A binder for this site had to cover a mixed surface, where histidines and a few nonpolar side chains lay among lysines, an arginine and an aspartate. The chemical problem was to bury the nonpolar patches without stranding polar groups that would otherwise bond to water. The target was a bacterial addiction module toxin of the HicA family, and the binder was a helical miniprotein of 81 residues.

Target sequence: MGQGFYRQIVEALKAAGCEYRRQGKGDHEIWYSPITSRTFTVDKGTLSRHTANAVMKQAGVDIHF

Starting binder: SDELTNAIVDILRLQLEATDPSLFFFYRRQFRALIRRLRRFLRYGDFSRADRRTIRHHIRQLRQDIRDFRRARRRMLRAAQ

The predicted pose of the binder on its target:
């Protein structure tokens, strides 16, 4: 549990100033980015680089997995 | 590929936005459009086996989202009786 890209995503989000806000449906977490001024979803079970890159794009963090 | 990443962005945004069951038919149309887009990736796209597994996973999740939203609408209608 928690394998794949989740740790890398969380490290990148925290380094960029993004904040965890609340638990969402299932294994989804709701985060906030001060860069894009948007809330967005992080799936704890992220196993796909495309999903990881989708999270970075929504956060405005210039990292490509 | 960028196109799969962009489709996943659209999926995640729709899942976060679609919360009001009174708008069920409006959001169902959008969920169905995303499913069709992903099916075209499987049919016409040049994706790896791992990427095809990811695409199928999202199709299953979108179908479940429609079912969950339909149940939420039914609960709303019963509560309004």
């Amino acid at each position: 549990m928690g394998q794949g890209f989740y740790r890398q995503i969380v490290e990148a989000l925290k380094a960029a100033g993004c904040e965890y806000r609340r638990q969402g449906k299932g294994d989804h977490e709701i985060w906030y980015s001060p860069i894009t001024s948007r809330t967005f979803t992080v799936d704890k079970g992220t196993l796909s680089r495309h999903t990881a890159n989708a999270v970075m794009k929504q956060a405005g963090v210039d990292i490509h997995f | 590929s960028d196109e799969l990443t962009n489709a996943i962005v659209d999926i995640l945004r729709l899942q976060l936005e679609a919360t009001d069951p009174s708008l069920f038919f409006f959001y169902r149309r959008q969920f169905r459009a995303l499913i069709r887009r992903l099916r075209r990736f499987l049919r016409y796209g040049d994706f790896s086996r791992a990427d095809r597994r990811t695409i199928r996973h999202h199709i299953r999740q979108l179908r479940q989202d429609i079912r969950d939203f339909r149940r939420a609408r039914r609960r709303m209608l019963r509560a309004a009786q």

Nothing was measured in a laboratory, and every structure and outcome was computed. Each trial was compared with the template, the best design up to that point. Replacements always refer to the binder.

Trial 1 combined Q15G and L16I in helix 1. Q15 had grazed the target's H28, and L16 its I30, T39, F40 and T41. Computed binding went down, and no reliable pose emerged. Glycine and β-branched isoleucine both favor helices less than the residues they replaced, so either may have been responsible.

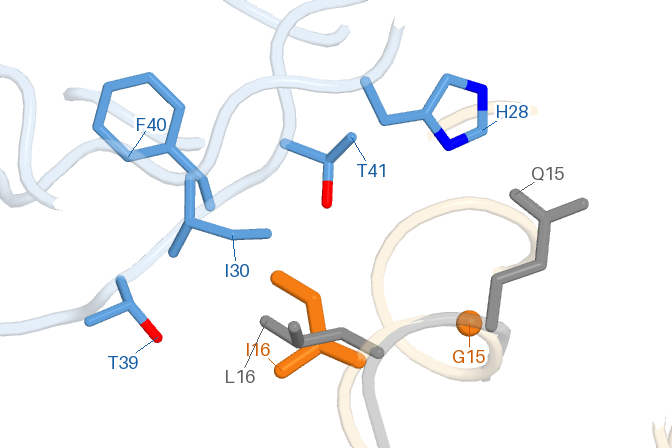
Q15G and L16I near target H28, I30 and F40, with old side chains gray, new ones orange and target residues blue. Here and below, any dashes link polar atoms that lie close in one sampled model; some don't hold up in repeat predictions, and the text doesn't count them.

Trial 2 made L12A, shortening a leucine that lightly touched the target's T41, A54 and Q58. The design ranked about the same, and the template stayed. Alanine kept only a faint contact with Q58, suggesting that the leucine had contributed little.

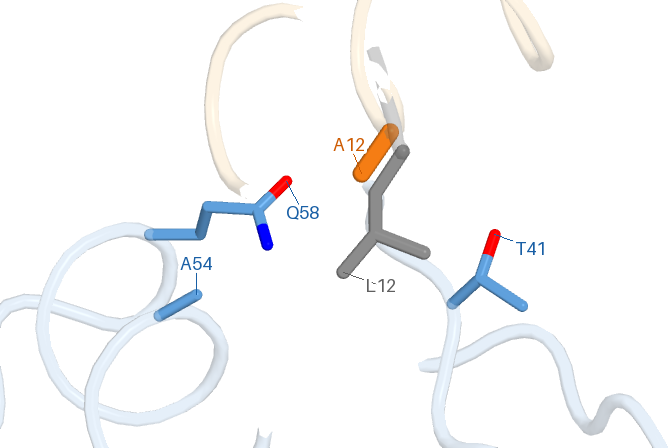
L12A beside target T41, A54 and Q58.

Trial 3 tried L12V at the same loosely fitted position. This variant ranked worse and could not be placed with confidence. Since the smaller alanine had been tolerated, valine's branching near the helix backbone was a likelier cause than lost bulk.

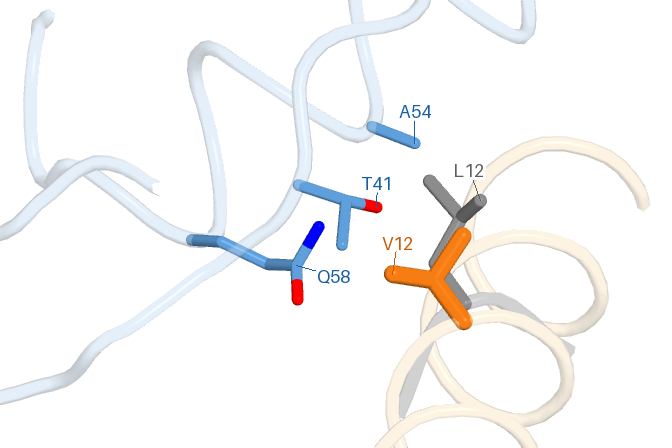
L12V beside target T41, A54 and Q58.

Trial 4 paired D2S with H57S, at positions that had no consistent contact with the target. The modelled interaction became far weaker, with no dependable pose. The contacts did not explain this.

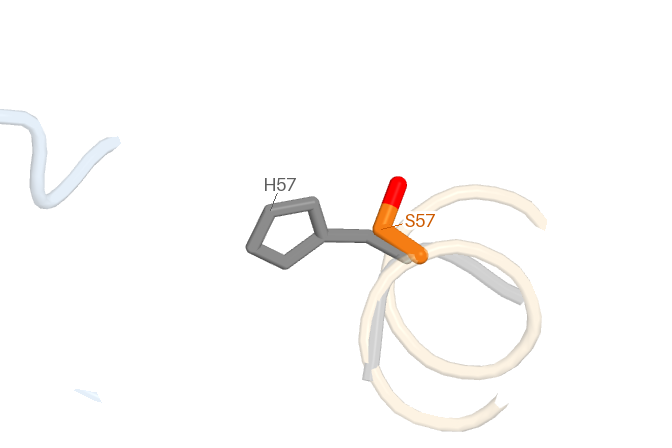
H57S laid onto the template's pose, with no target residue near enough to draw.

In trial 5, D68W replaced a helix 3 aspartate that formed a salt bridge with the target's K25. The replacement was expected to hurt. Tryptophan rested against the lysine, but this packing apparently did not repay the loss of the charge pair.

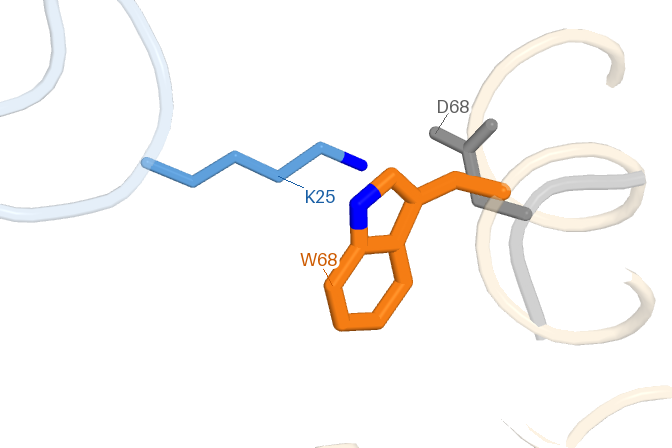
D68W next to target K25.

Trial 6 introduced I8R where isoleucine lay against the target's H50, T51 and A54. Computed binding fell steeply, and the pose became uncertain. A long, charged side chain probably could not be accommodated on this close-fitting patch.

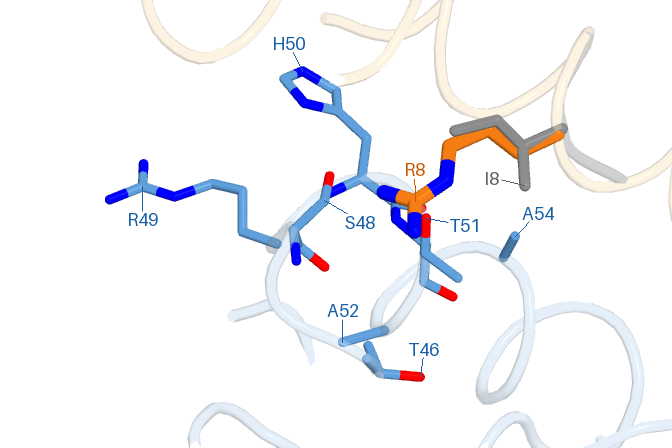
I8R laid onto the template's pose, near target H50, T51 and A54.

Trial 7 combined L23N, in a loop, with Q61R, in helix 3. Neither original residue touched the target steadily. The design ranked better and became the template. R61 made a hydrogen bond to the target's H28, the binder's L12 settled against target Q58, and N23 stayed clear of the interface. Arginine's reach offered a plausible explanation, although the two replacements were not separated.

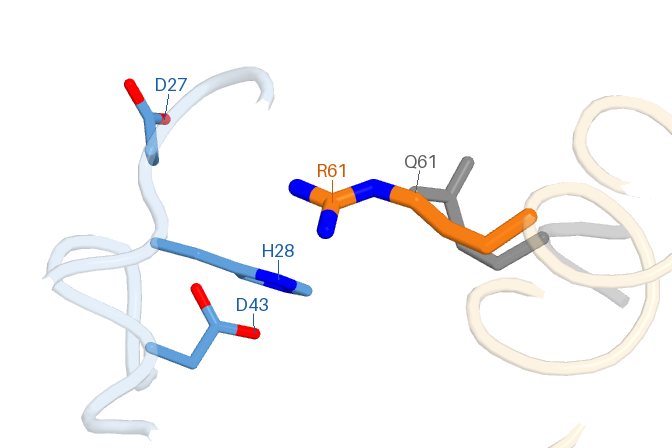
Q61R near target D27, H28 and D43.

Trial 8 made T5E, L12Y and T54L. T5 had rested on the target's N53 and A54, L12 on its Q58, and the binder's T54 on its S48. The modelled interaction grew stronger, and all three were carried forward. E5 lay against target H50 and N53, hydrogen-bonded to both, and formed a salt bridge with K57. Y12 spread across target H28, T41, D43 and Q58, with a hydrogen bond to D43, while L54 packed against H50. The binder's S1 lost its backbone bond to H50, and I8 left target T51. Tyrosine's broad ring and polar tip seemed suited to this mixed surface, but the gain belonged to the set.

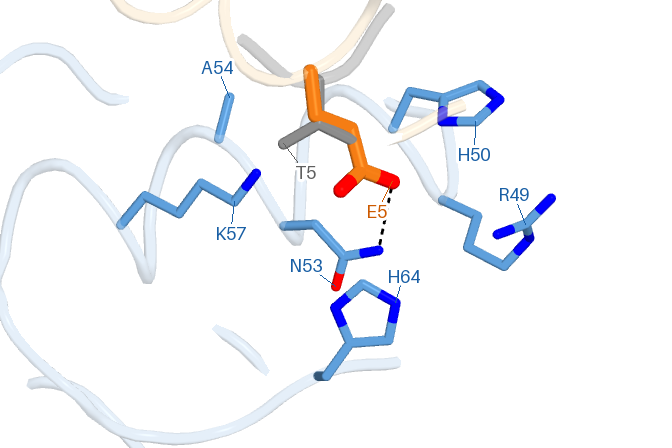
T5E near target H50, N53 and K57.

Trial 9 brought together D2S, E5K and R61K. D2 had brushed the target's K57, E5 had bonded to its H50, N53 and K57, and R61 by now only skimmed its K25 and H28. The variant ranked far worse and lacked a trustworthy pose. Removing two acids and adding a lysine near target K57 may have turned attraction into repulsion.

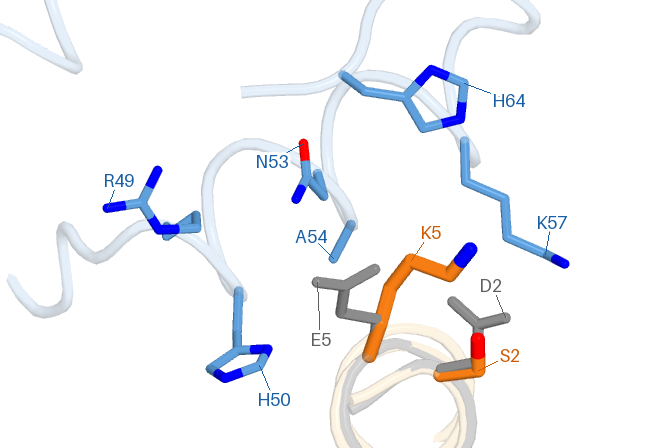
E5K and D2S near target H50, N53 and K57.

Trial 10 joined N6D to Y12S. N6 had hydrogen-bonded to the target's K57, and Y12 had covered the patch around its D43. Computed binding dropped sharply, leaving no credible pose. Serine could not span the tyrosine's patch, though N6D may also have contributed.

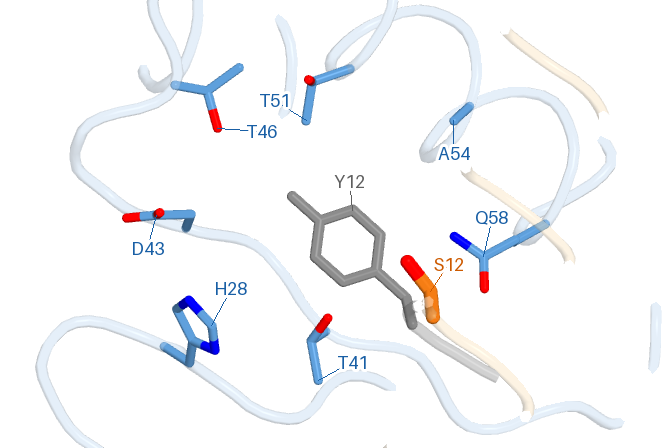
Y12S near target H28, T41, D43 and Q58.

In trial 11, D51Y replaced an aspartate that hydrogen-bonded to the target's H50. This was expected to hurt badly. Tyrosine lay against the histidine without that bond, and the binder's L16 lost contact with target I30. The position seemed to need a compact polar partner, and the ring may have shifted the binder.

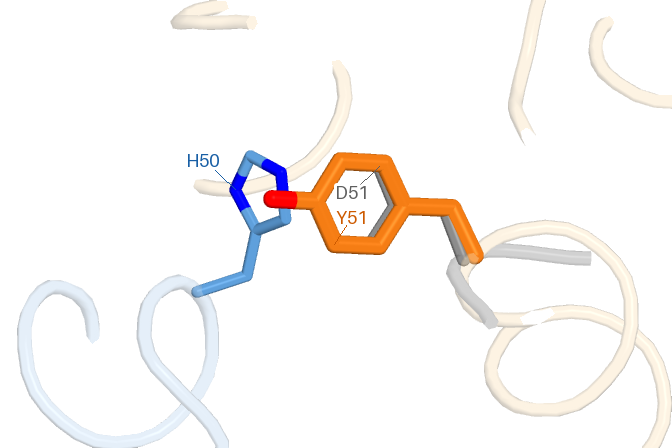
D51Y next to target H50.

Trial 12 combined Y12A, L54F and D68E. The old residues had engaged the target's D43 patch, H50 and K25, respectively. The modelled interaction was much weaker. A12 only grazed target T41 and Q58, F54 lay on S48 and H50, and E68 lost the salt bridge despite keeping its charge. The binder's D51 gained packing on H50, but E5 lost its hold there and L16 left target I30. Alanine had matched leucine earlier, but here it gave up tyrosine's broader contacts, one of several possible causes.

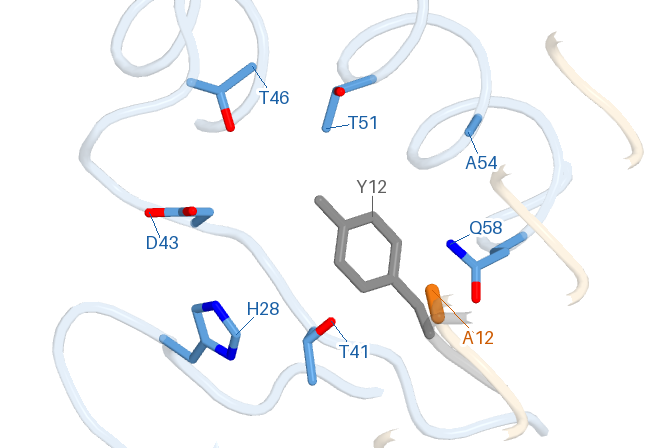
Y12A near target H28, T41, D43 and Q58.

Trial 13 tested S1R with L16F. S1 had just reached the target's H50, while L16 sat against its I30 and F40. The pair ranked far worse. R1 brushed target H50 and H64, F16 kept I30 but lost F40, and the binder's E5 switched its hydrogen bond from H50 to H64. Added bulk at either position may have disturbed the seating of helix 1.

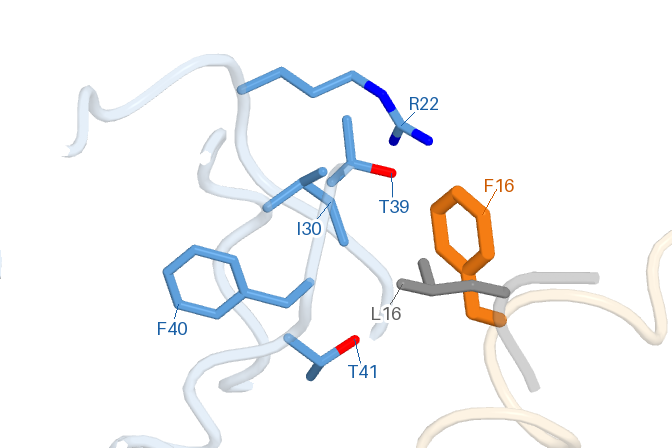
L16F near target I30, F40 and T41.

Trial 14 made Q15I, at a glutamine in slight contact with the target's H28. Computed binding went down. Isoleucine packed more closely on the histidine, so contacts alone did not explain the decline. Its lower helix preference may have mattered, as glycine's may have earlier.

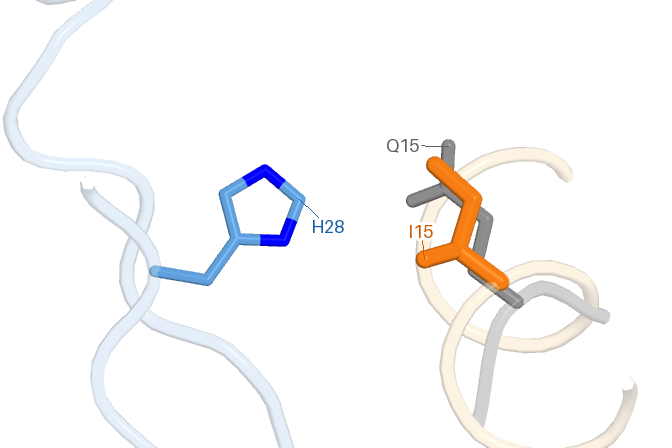
Q15I next to target H28.

In trial 15, L54T restored the original threonine where leucine lay against the target's H50. The modelled interaction weakened. Threonine returned to target S48, and the binder's H57 lost contact with target T46. Y12 gained target T51 and R61 bonded again to H28, but these did not compensate. This isolated reversal supported a role for leucine, probably in covering the histidine ring.

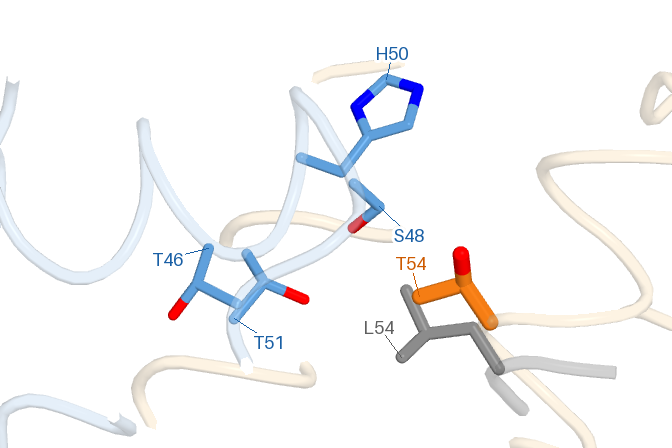
L54T near target T46, S48 and H50.

Trial 16 combined L4E, D65N and D68T. L4 had rested on the target's H50, D65 no longer had a stable partner, and D68 paired with target K25. The variant ranked far worse, with no well-defined pose. It gave up both nonpolar cover and a salt bridge, and either loss could have mattered.

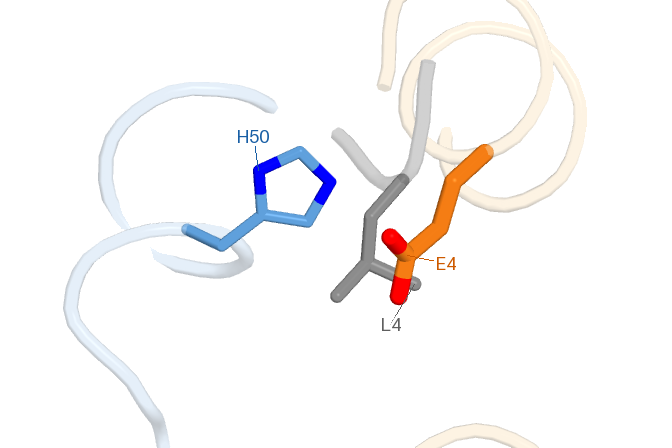
L4E next to target H50.

Trial 17 made I8A, trimming a side chain seated on the target's H50 and A54. Computed binding fell a long way. Alanine scarcely reached A54, and the binder's E5 lost its packing on H50 and its hydrogen bonds to H50 and N53. Together with I8R, this suggested that position 8 needed nonpolar bulk, which also held its neighbors in place.

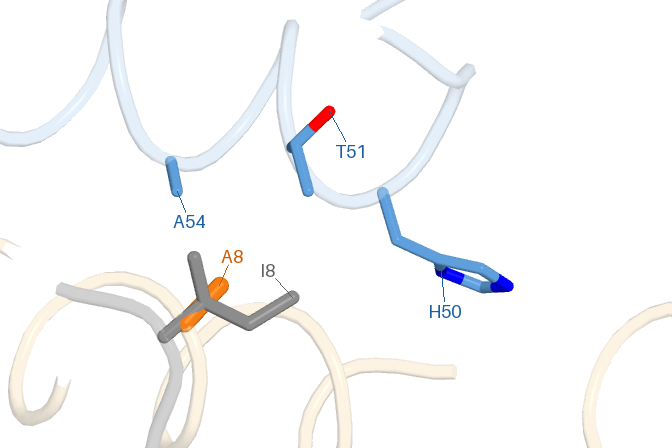
I8A near target H50, T51 and A54.

Trial 18 introduced S1L, V9D and D51N. S1 had grazed the target's H50, V9 had nestled against its A54, K57 and Q58, and D51 had bonded to H50. The set was expected to hurt greatly, and no convincing pose was found. Burying a carboxylate in valine's place was a likely cost, although it was not tested alone.

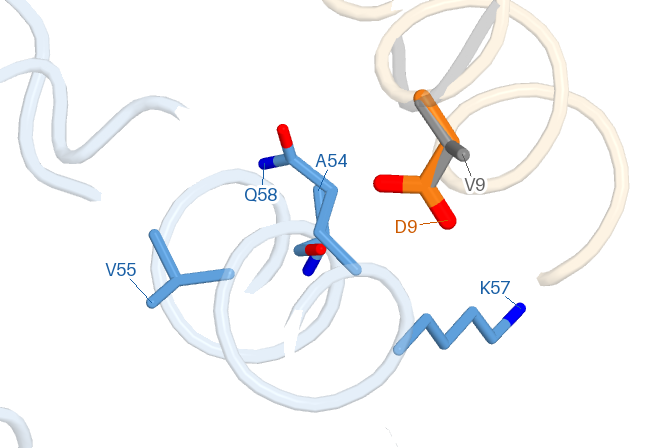
V9D laid onto the template's pose, near target A54, K57 and Q58.

In trial 19, E5S shortened the glutamate that bonded to the target's H50, N53 and K57. Computed binding went up, and the replacement was kept. Serine lay against H50 and hydrogen-bonded to K57, and in this design the binder's D2 formed a salt bridge with K57. A small polar residue may have fitted more easily while a neighbor supplied the charge.

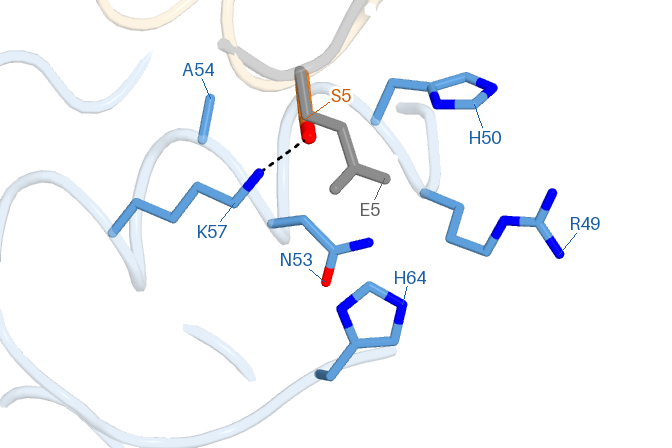
E5S near target H50, N53 and K57.

This was the best design overall, carrying T5S, L12Y, L23N, T54L and Q61R. It ranked far better than the start, and its interface was predicted with confidence.

Final binder: SDELSNAIVDIYRLQLEATDPSNFFFYRRQFRALIRRLRRFLRYGDFSRADRRLIRHHIRRLRQDIRDFRRARRRMLRAAQ

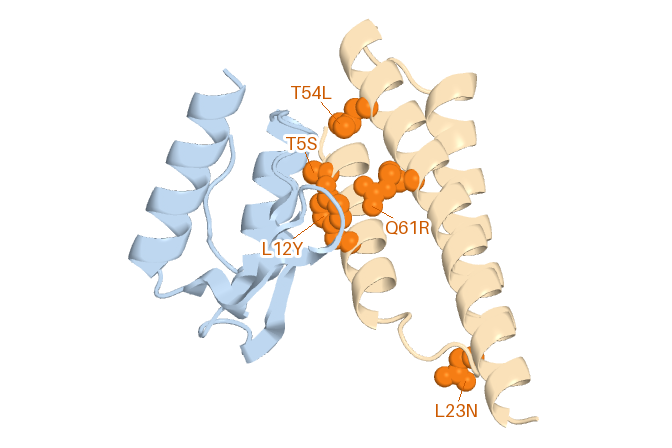
The final complex, with the target pale blue, the binder pale orange and side chains that differ from the start as orange spheres.

The predictions favored a binder that surrounded the target's H50 with nonpolar side chains at positions 4, 8 and 54 and a hydrogen-bonding aspartate at 51. Target K57 was met by an acid at position 2 and small polar residues at 5 and 6, and target K25 by aspartate at 68. Single replacements gave the clearest support for I8, D51, L54, D68 and S5. The favored design also set V9 against target A54, Y12 across the patch around D43, and L16 against F40, though these choices were judged only in combinations. The predictions argued against charge or lost bulk at position 8, aromatic rings in place of the aspartates at 51 and 68, and β-branched residues at 12 and 15. Positive charge near target K57 was also suspect, on less direct evidence.